Engineer: Which surface of the target, a DUF4468 domain-containing protein from Brachyspira, does this 82-residue minibinder cover?

Target: MYRYIFIFIMFSSLMLSAQNNMDTNSIMYDILKNRAYITEKDKLTSKINILTSWKNTQKYMRENSFRFFKRYGRTLTLEFRYRYPYYFQVASSTPIIFMFDDGSTLELTNIQKTVYNPFTMGNLKYYDIEVRYKFNNDNEFDNFTTKSISNIRFNFINNLNENTYEDIAISPTATSNWQSNFTMFRDAINKLEEIQGSANTY

Starting binder: MKLNFVLAGVRTTRTEKGIIIFFIFLSAGGEGHLLPFYLKTEEERRKMDKAAEKLKKYLEENPDKKFTLEELRKIAEEFAKE

Analyst: It covers several strands and adjoining loops, rich in tyrosine, with methionines and acidic side chains among them. Every structure and binding outcome here is computed, and none is measured.

Engineer: True or false: the R14W, T15R mutant would outperform the starting design.

Analyst: False, it is predicted to bind far worse. On the binder's first strand, R14 pairs backbones with target Y165 and rests against it, while T15 touches target E162 and T164. The mutant has no reliable placement, and neither mutation can be singled out.

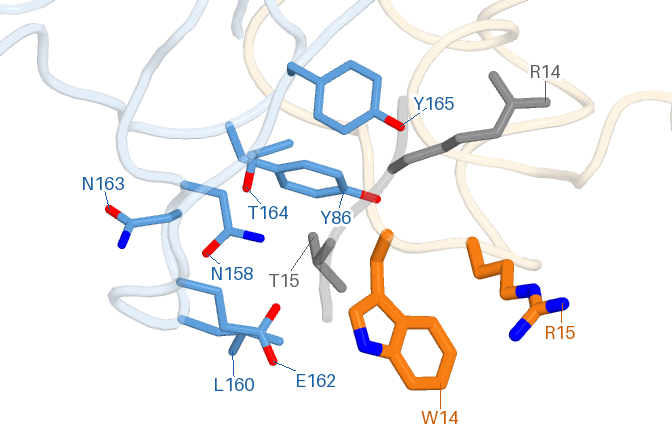
T15R and R14W overlaid on the earlier pose near target E162, T164 and Y165, with old side chains gray, new ones orange and target residues blue. In every panel, a dashed line is a polar contact in that particular model; the text goes by what most predictions agree on, which may be fewer bonds.

Engineer: Does R14F with F22W leave affinity intact?

Analyst: No, predicted affinity drops. F14 keeps the pairing with target Y165, and W22, on the second strand, still covers target Y84, P85 and Y86. Binder R11 stops packing against target Y82, but the contacts explain little else.

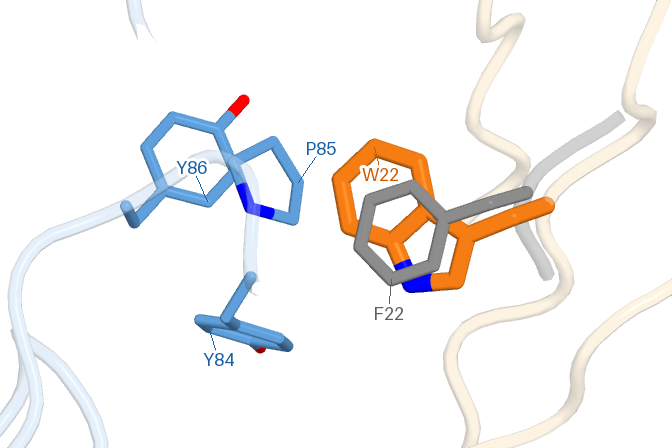
F22W beside target Y84, P85 and Y86.

Engineer: How does R14K with L26I look for binding?

Analyst: Poor; modelled binding deteriorates sharply. Lysine preserves the charge beside target Y165, and L26 only grazes target M61, yet the mutant cannot be placed with confidence. The old contacts don't explain why.

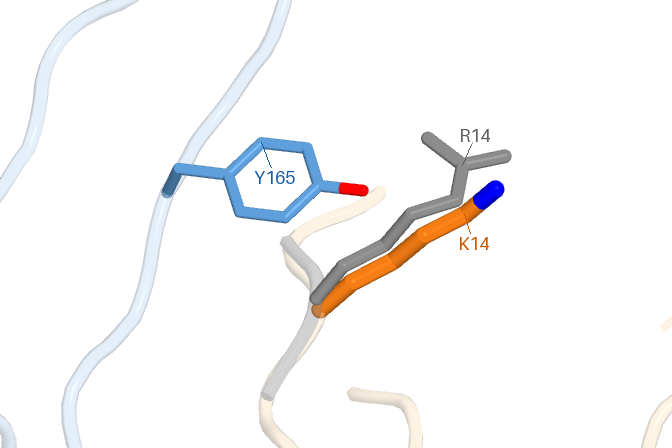
R14K beside target Y165.

Engineer: True or false: F22H with Y38K would beat the starting design.

Analyst: False, it is expected to underperform. Before mutation, F22 lies against target Y84, P85 and Y86, and third-strand Y38 hydrogen-bonds to that same Y86. More polar replacements may suit this ring-rich patch less well, though their placement is uncertain.

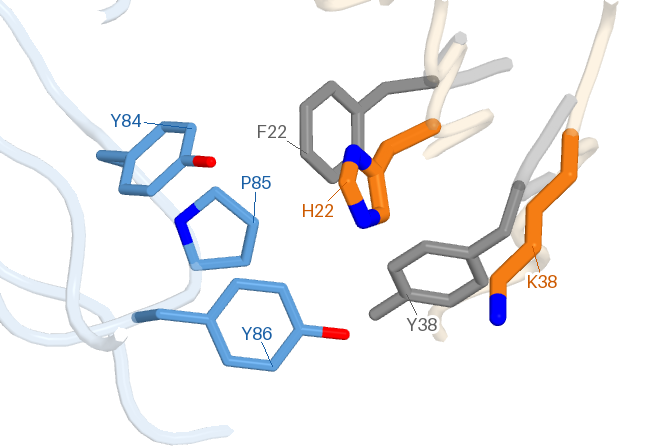
F22H and Y38K near target Y84, P85 and Y86.

Engineer: Does affinity survive R11K with R14M?

Analyst: No, computed affinity falls steeply, and no dependable pose emerges. Binder R11 hydrogen-bonds to target Y82 and the R83 backbone, and forms a salt bridge with target E166. Lysine may be unable to span those partners, but R14M could also contribute.

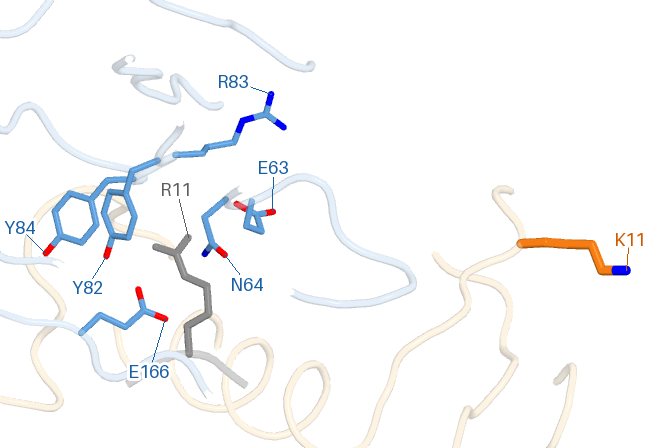
R11K overlaid on the earlier pose near target Y82, R83 and E166.

Engineer: How does I24W look?

Analyst: Unremarkable, with predicted binding about unchanged. Either side chain at this second-strand position rests on target M61. Binder R11 gains packing there while losing it against target Y82 and E166, perhaps an even trade. The starting design stays.

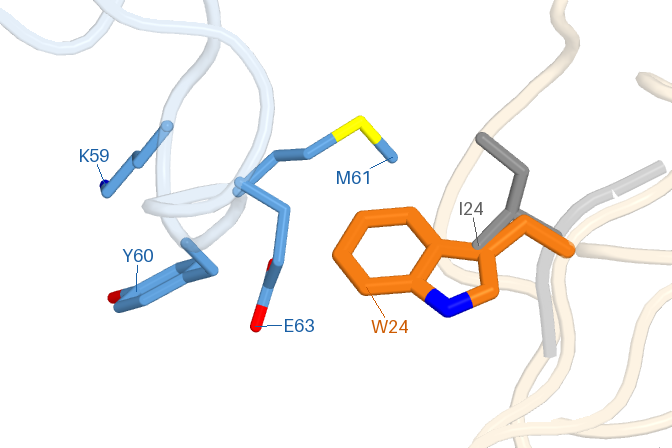
I24W near target Y60 and M61.

Engineer: True or false: R11Q would outperform the starting design.

Analyst: True, it is predicted to bind better. Glutamine gives up the salt bridge and packing but hydrogen-bonds to target Y82, E166 and the R83 backbone. That suggests hydrogen-bond geometry matters more here than charge. This mutant becomes the best design so far.

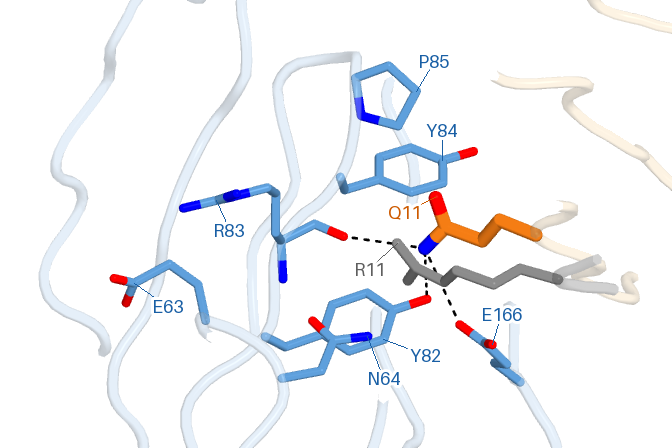
R11Q among target Y82, R83 and E166.

Engineer: Does adding A8F leave affinity intact?

Analyst: No, modelled affinity drops greatly. Both residues touch target Y60 from the first strand, but binder Q11 loses its hydrogen bond to target E166. The bulky ring may nudge the strand out of position.

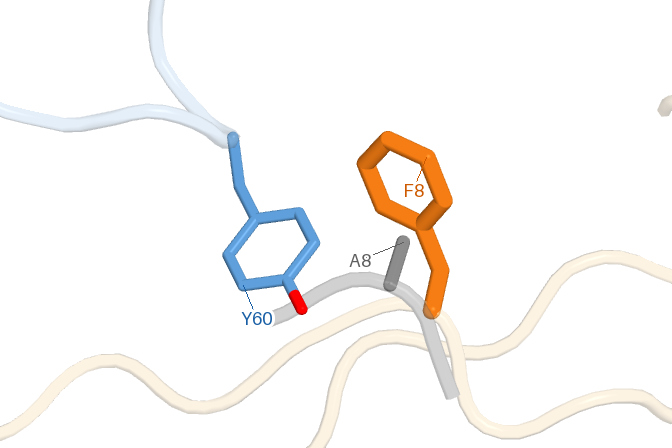
A8F beside target Y60.

Engineer: How does G32L look for binding?

Analyst: Poor; it is expected to be much weaker. Third-strand G32 pairs backbones with target M121, whereas L32 makes a backbone hydrogen bond to target Y126. Binder L34 shifts from target L124 to Y126 too. Despite some added contacts, a side chain here may disturb the strand's fit.

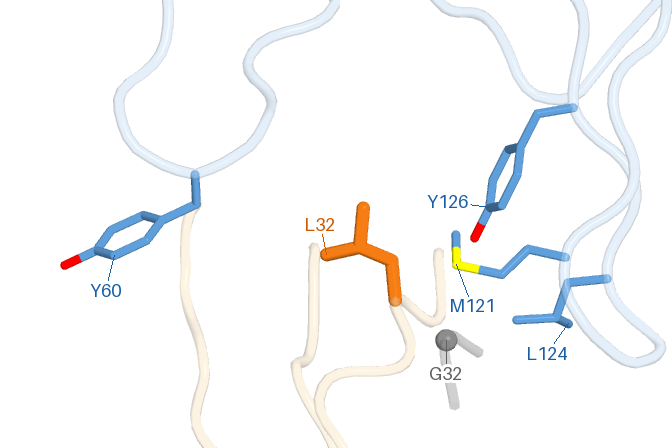
G32L near target M121, L124 and Y126.

Engineer: True or false: Y38W would beat the best design so far.

Analyst: False, it falls far behind in predicted binding and has no trustworthy pose. Y38 lacks a consistent target contact in the current design, so the contacts leave this unexplained.

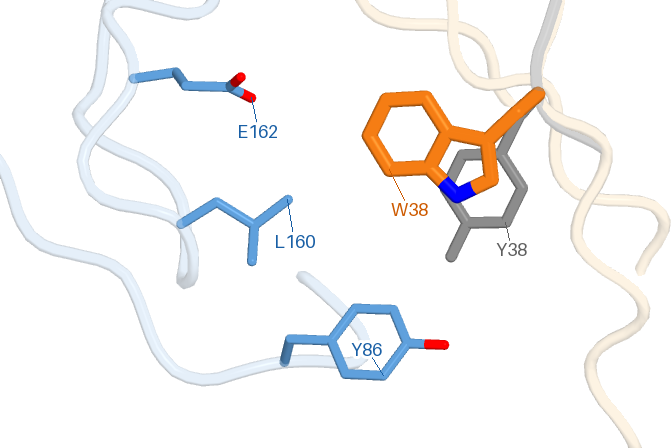
Y38W overlaid on the earlier pose near target Y86, L160 and E162.

Engineer: Does I24Y with L26M leave affinity where it is?

Analyst: No, predicted affinity actually increases. I24 only brushes target M61 and Y126, while Y24 settles against target P85, L124 and Y126. Position 26 moves from target Y60 to M121, and binder E31 gains a hydrogen bond to target N123. Fuller coverage of this hydrophobic patch probably helps, and both mutations carry forward with shared credit.

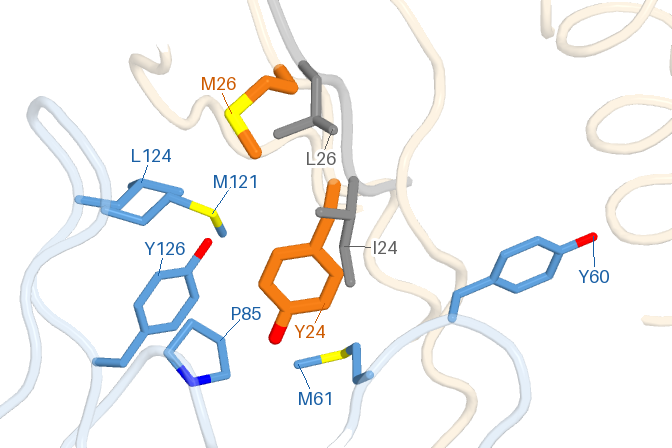
I24Y and L26M near target P85, M121, L124 and Y126.

Engineer: How does R14E with F22L look?

Analyst: Poor; computed binding deteriorates badly, leaving the pose unresolved. The mutations reverse the charge beside target Y165 and remove the ring against target Y84, P85 and Y86. Either could be responsible.

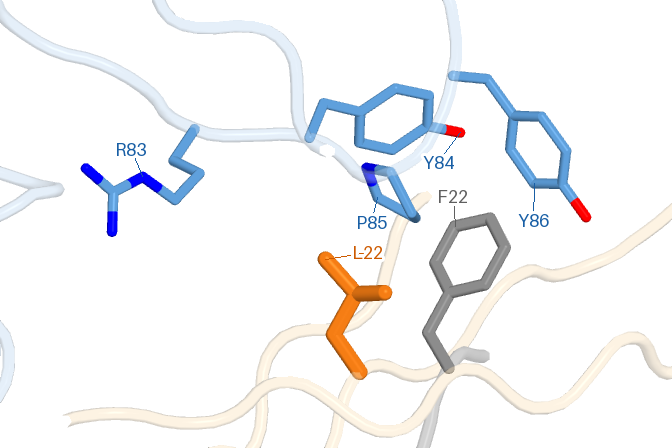
F22L beside target Y84, P85 and Y86.

Engineer: True or false: Q11R with T13V would outperform the best design so far.

Analyst: True, modelled binding improves. Arginine keeps the hydrogen bonds to target Y82 and R83, restores the E166 salt bridge, and now lies against target Q58, Y60 and M61. T13 touches target F156 and T164, whereas V13 meets target Y84, F156 and E166. Trading a hydroxyl for a methyl plausibly suits those aromatic neighbours. Binder E16 also gains backbone pairing with target N163, although binder G32 loses its pairing with target M121. Both mutations carry forward, their separate effects unknown.

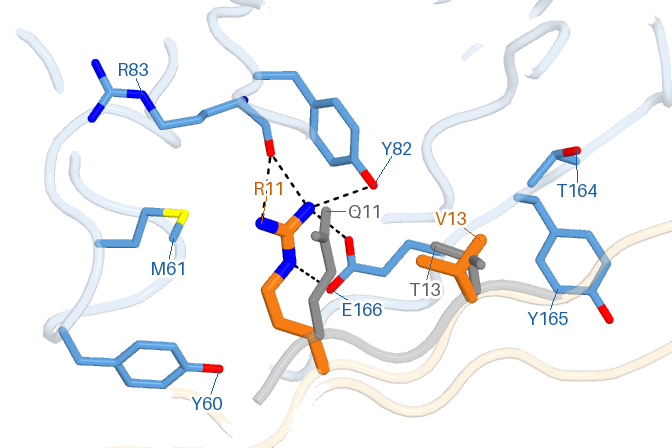
Q11R and T13V near target Y60, M61, Y82 and E166.

Engineer: Does R11L with E31D preserve affinity?

Analyst: No, expected affinity plunges. Leucine's side chain cannot hydrogen-bond and merely skims target Y82, R83 and E166. Losing that polar network is the likely cause, though D31, now against target M121, may share the blame.

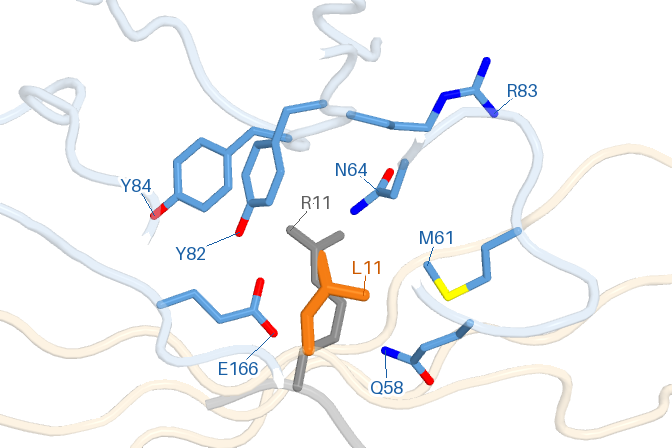
R11L among target Y82, R83 and E166.

Engineer: How does F22A with G32Y look?

Analyst: Poor; predicted binding is far weaker. A22 lets go of target Y84, P85 and Y86, and position 32 trades its backbone hydrogen bond to target Y126 for contact with target Y60. The binder shifts, and its R11 loses the hydrogen bond to target Y82. Bulk at 32 may again be disruptive.

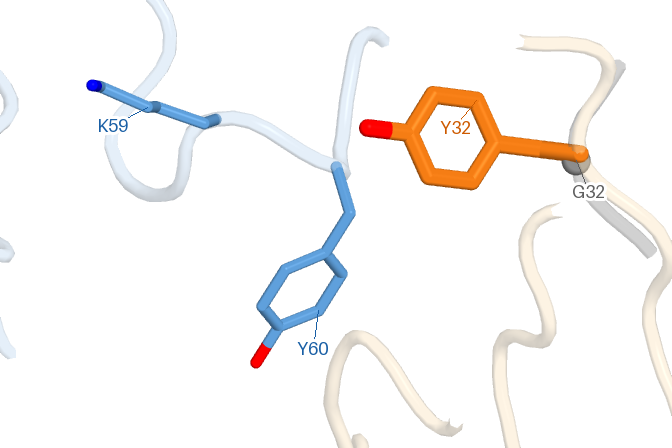
G32Y near target K59 and Y60, with the old binder overlaid on the new pose.

Engineer: True or false: F22S with H33F would beat the best design so far.

Analyst: False, the two roughly tie in the predictions, so neither mutation is kept. S22 hardly reaches target P85, and position 33 moves from target L124 to M121. New hydrogen bonds from binder T15 and Y24 to target E162 and E63 may compensate. The F22 ring seems dispensable in this setting.

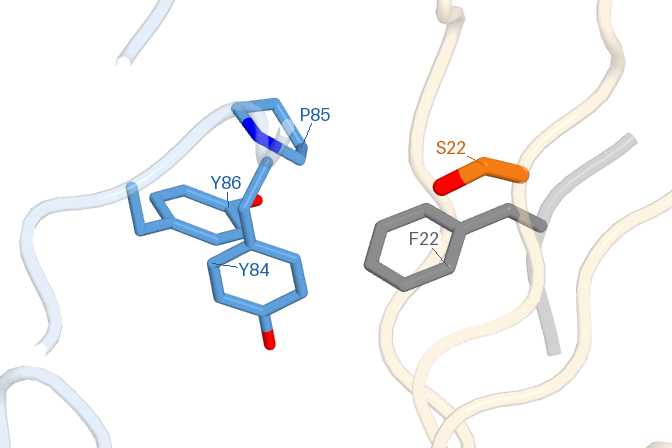
F22S beside target Y84, P85 and Y86.

Engineer: Does E16T with Y38M leave affinity intact?

Analyst: No, computed affinity drops a long way. Binder loop residue E16 touches target E162 and holds target N163 through backbone and side-chain hydrogen bonds, while T16 scarcely meets either. M38 touches target Y86 but lacks tyrosine's hydrogen bond. Both polar losses may matter.

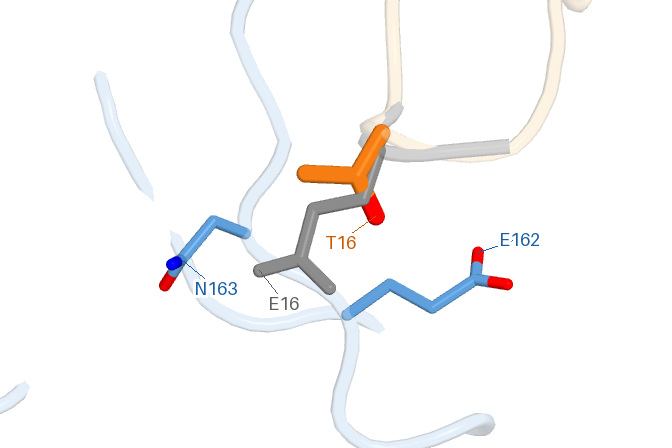
E16T beside target E162 and N163.

Engineer: How does T12N with E16Y look?

Analyst: Poor; modelled binding is much worse, with no convincing pose. T12 has only glancing contact with target Y165, E166 and D167, so disturbing E16's hold on target N163 seems the likelier cause, though it isn't isolated.

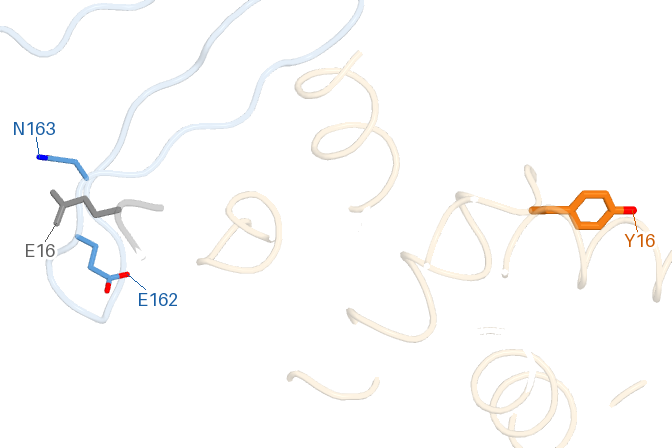
E16Y overlaid on the earlier pose near target E162 and N163.

Engineer: Which design is best overall?

Analyst: The one carrying T13V, I24Y and L26M, with position 11 back to arginine. It is predicted to bind far better than the start, with a confidently modelled interface.

Its sequence: MKLNFVLAGVRTVRTEKGIIIFFYFMSAGGEGHLLPFYLKTEEERRKMDKAAEKLKKYLEENPDKKFTLEELRKIAEEFAKE

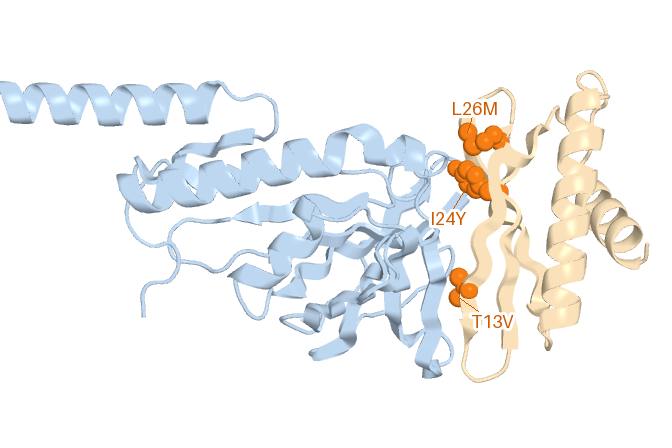
The final complex, target pale blue and binder pale orange, with side chains that differ from the start as orange spheres.

Engineer: What does this target want from a binder?

Analyst: The predictions favor hydrogen bonding from binder position 11 to target Y82, R83 and E166, through glutamine or, alongside a compact hydrophobic V13, arginine. They favor keeping R14 and E16, whose backbones pair with target Y165 and N163, while binder K17 supplies a salt bridge to target E162.

Aromatic and hydrophobic side chains cover much of the rest. Binder F22 lies over target Y84 to Y86, Y24 ends up against target Y60 and M61, L34 meets target M61, P85 and Y126, and Y38 hydrogen-bonds to target Y86. Y24 is favored together with M26.

The predictions disfavor bulk at binder positions 8 and 32, and tryptophan at 38. They also lean against lysine or leucine at 11 and replacing R14 or E16, though that evidence comes only from paired mutations.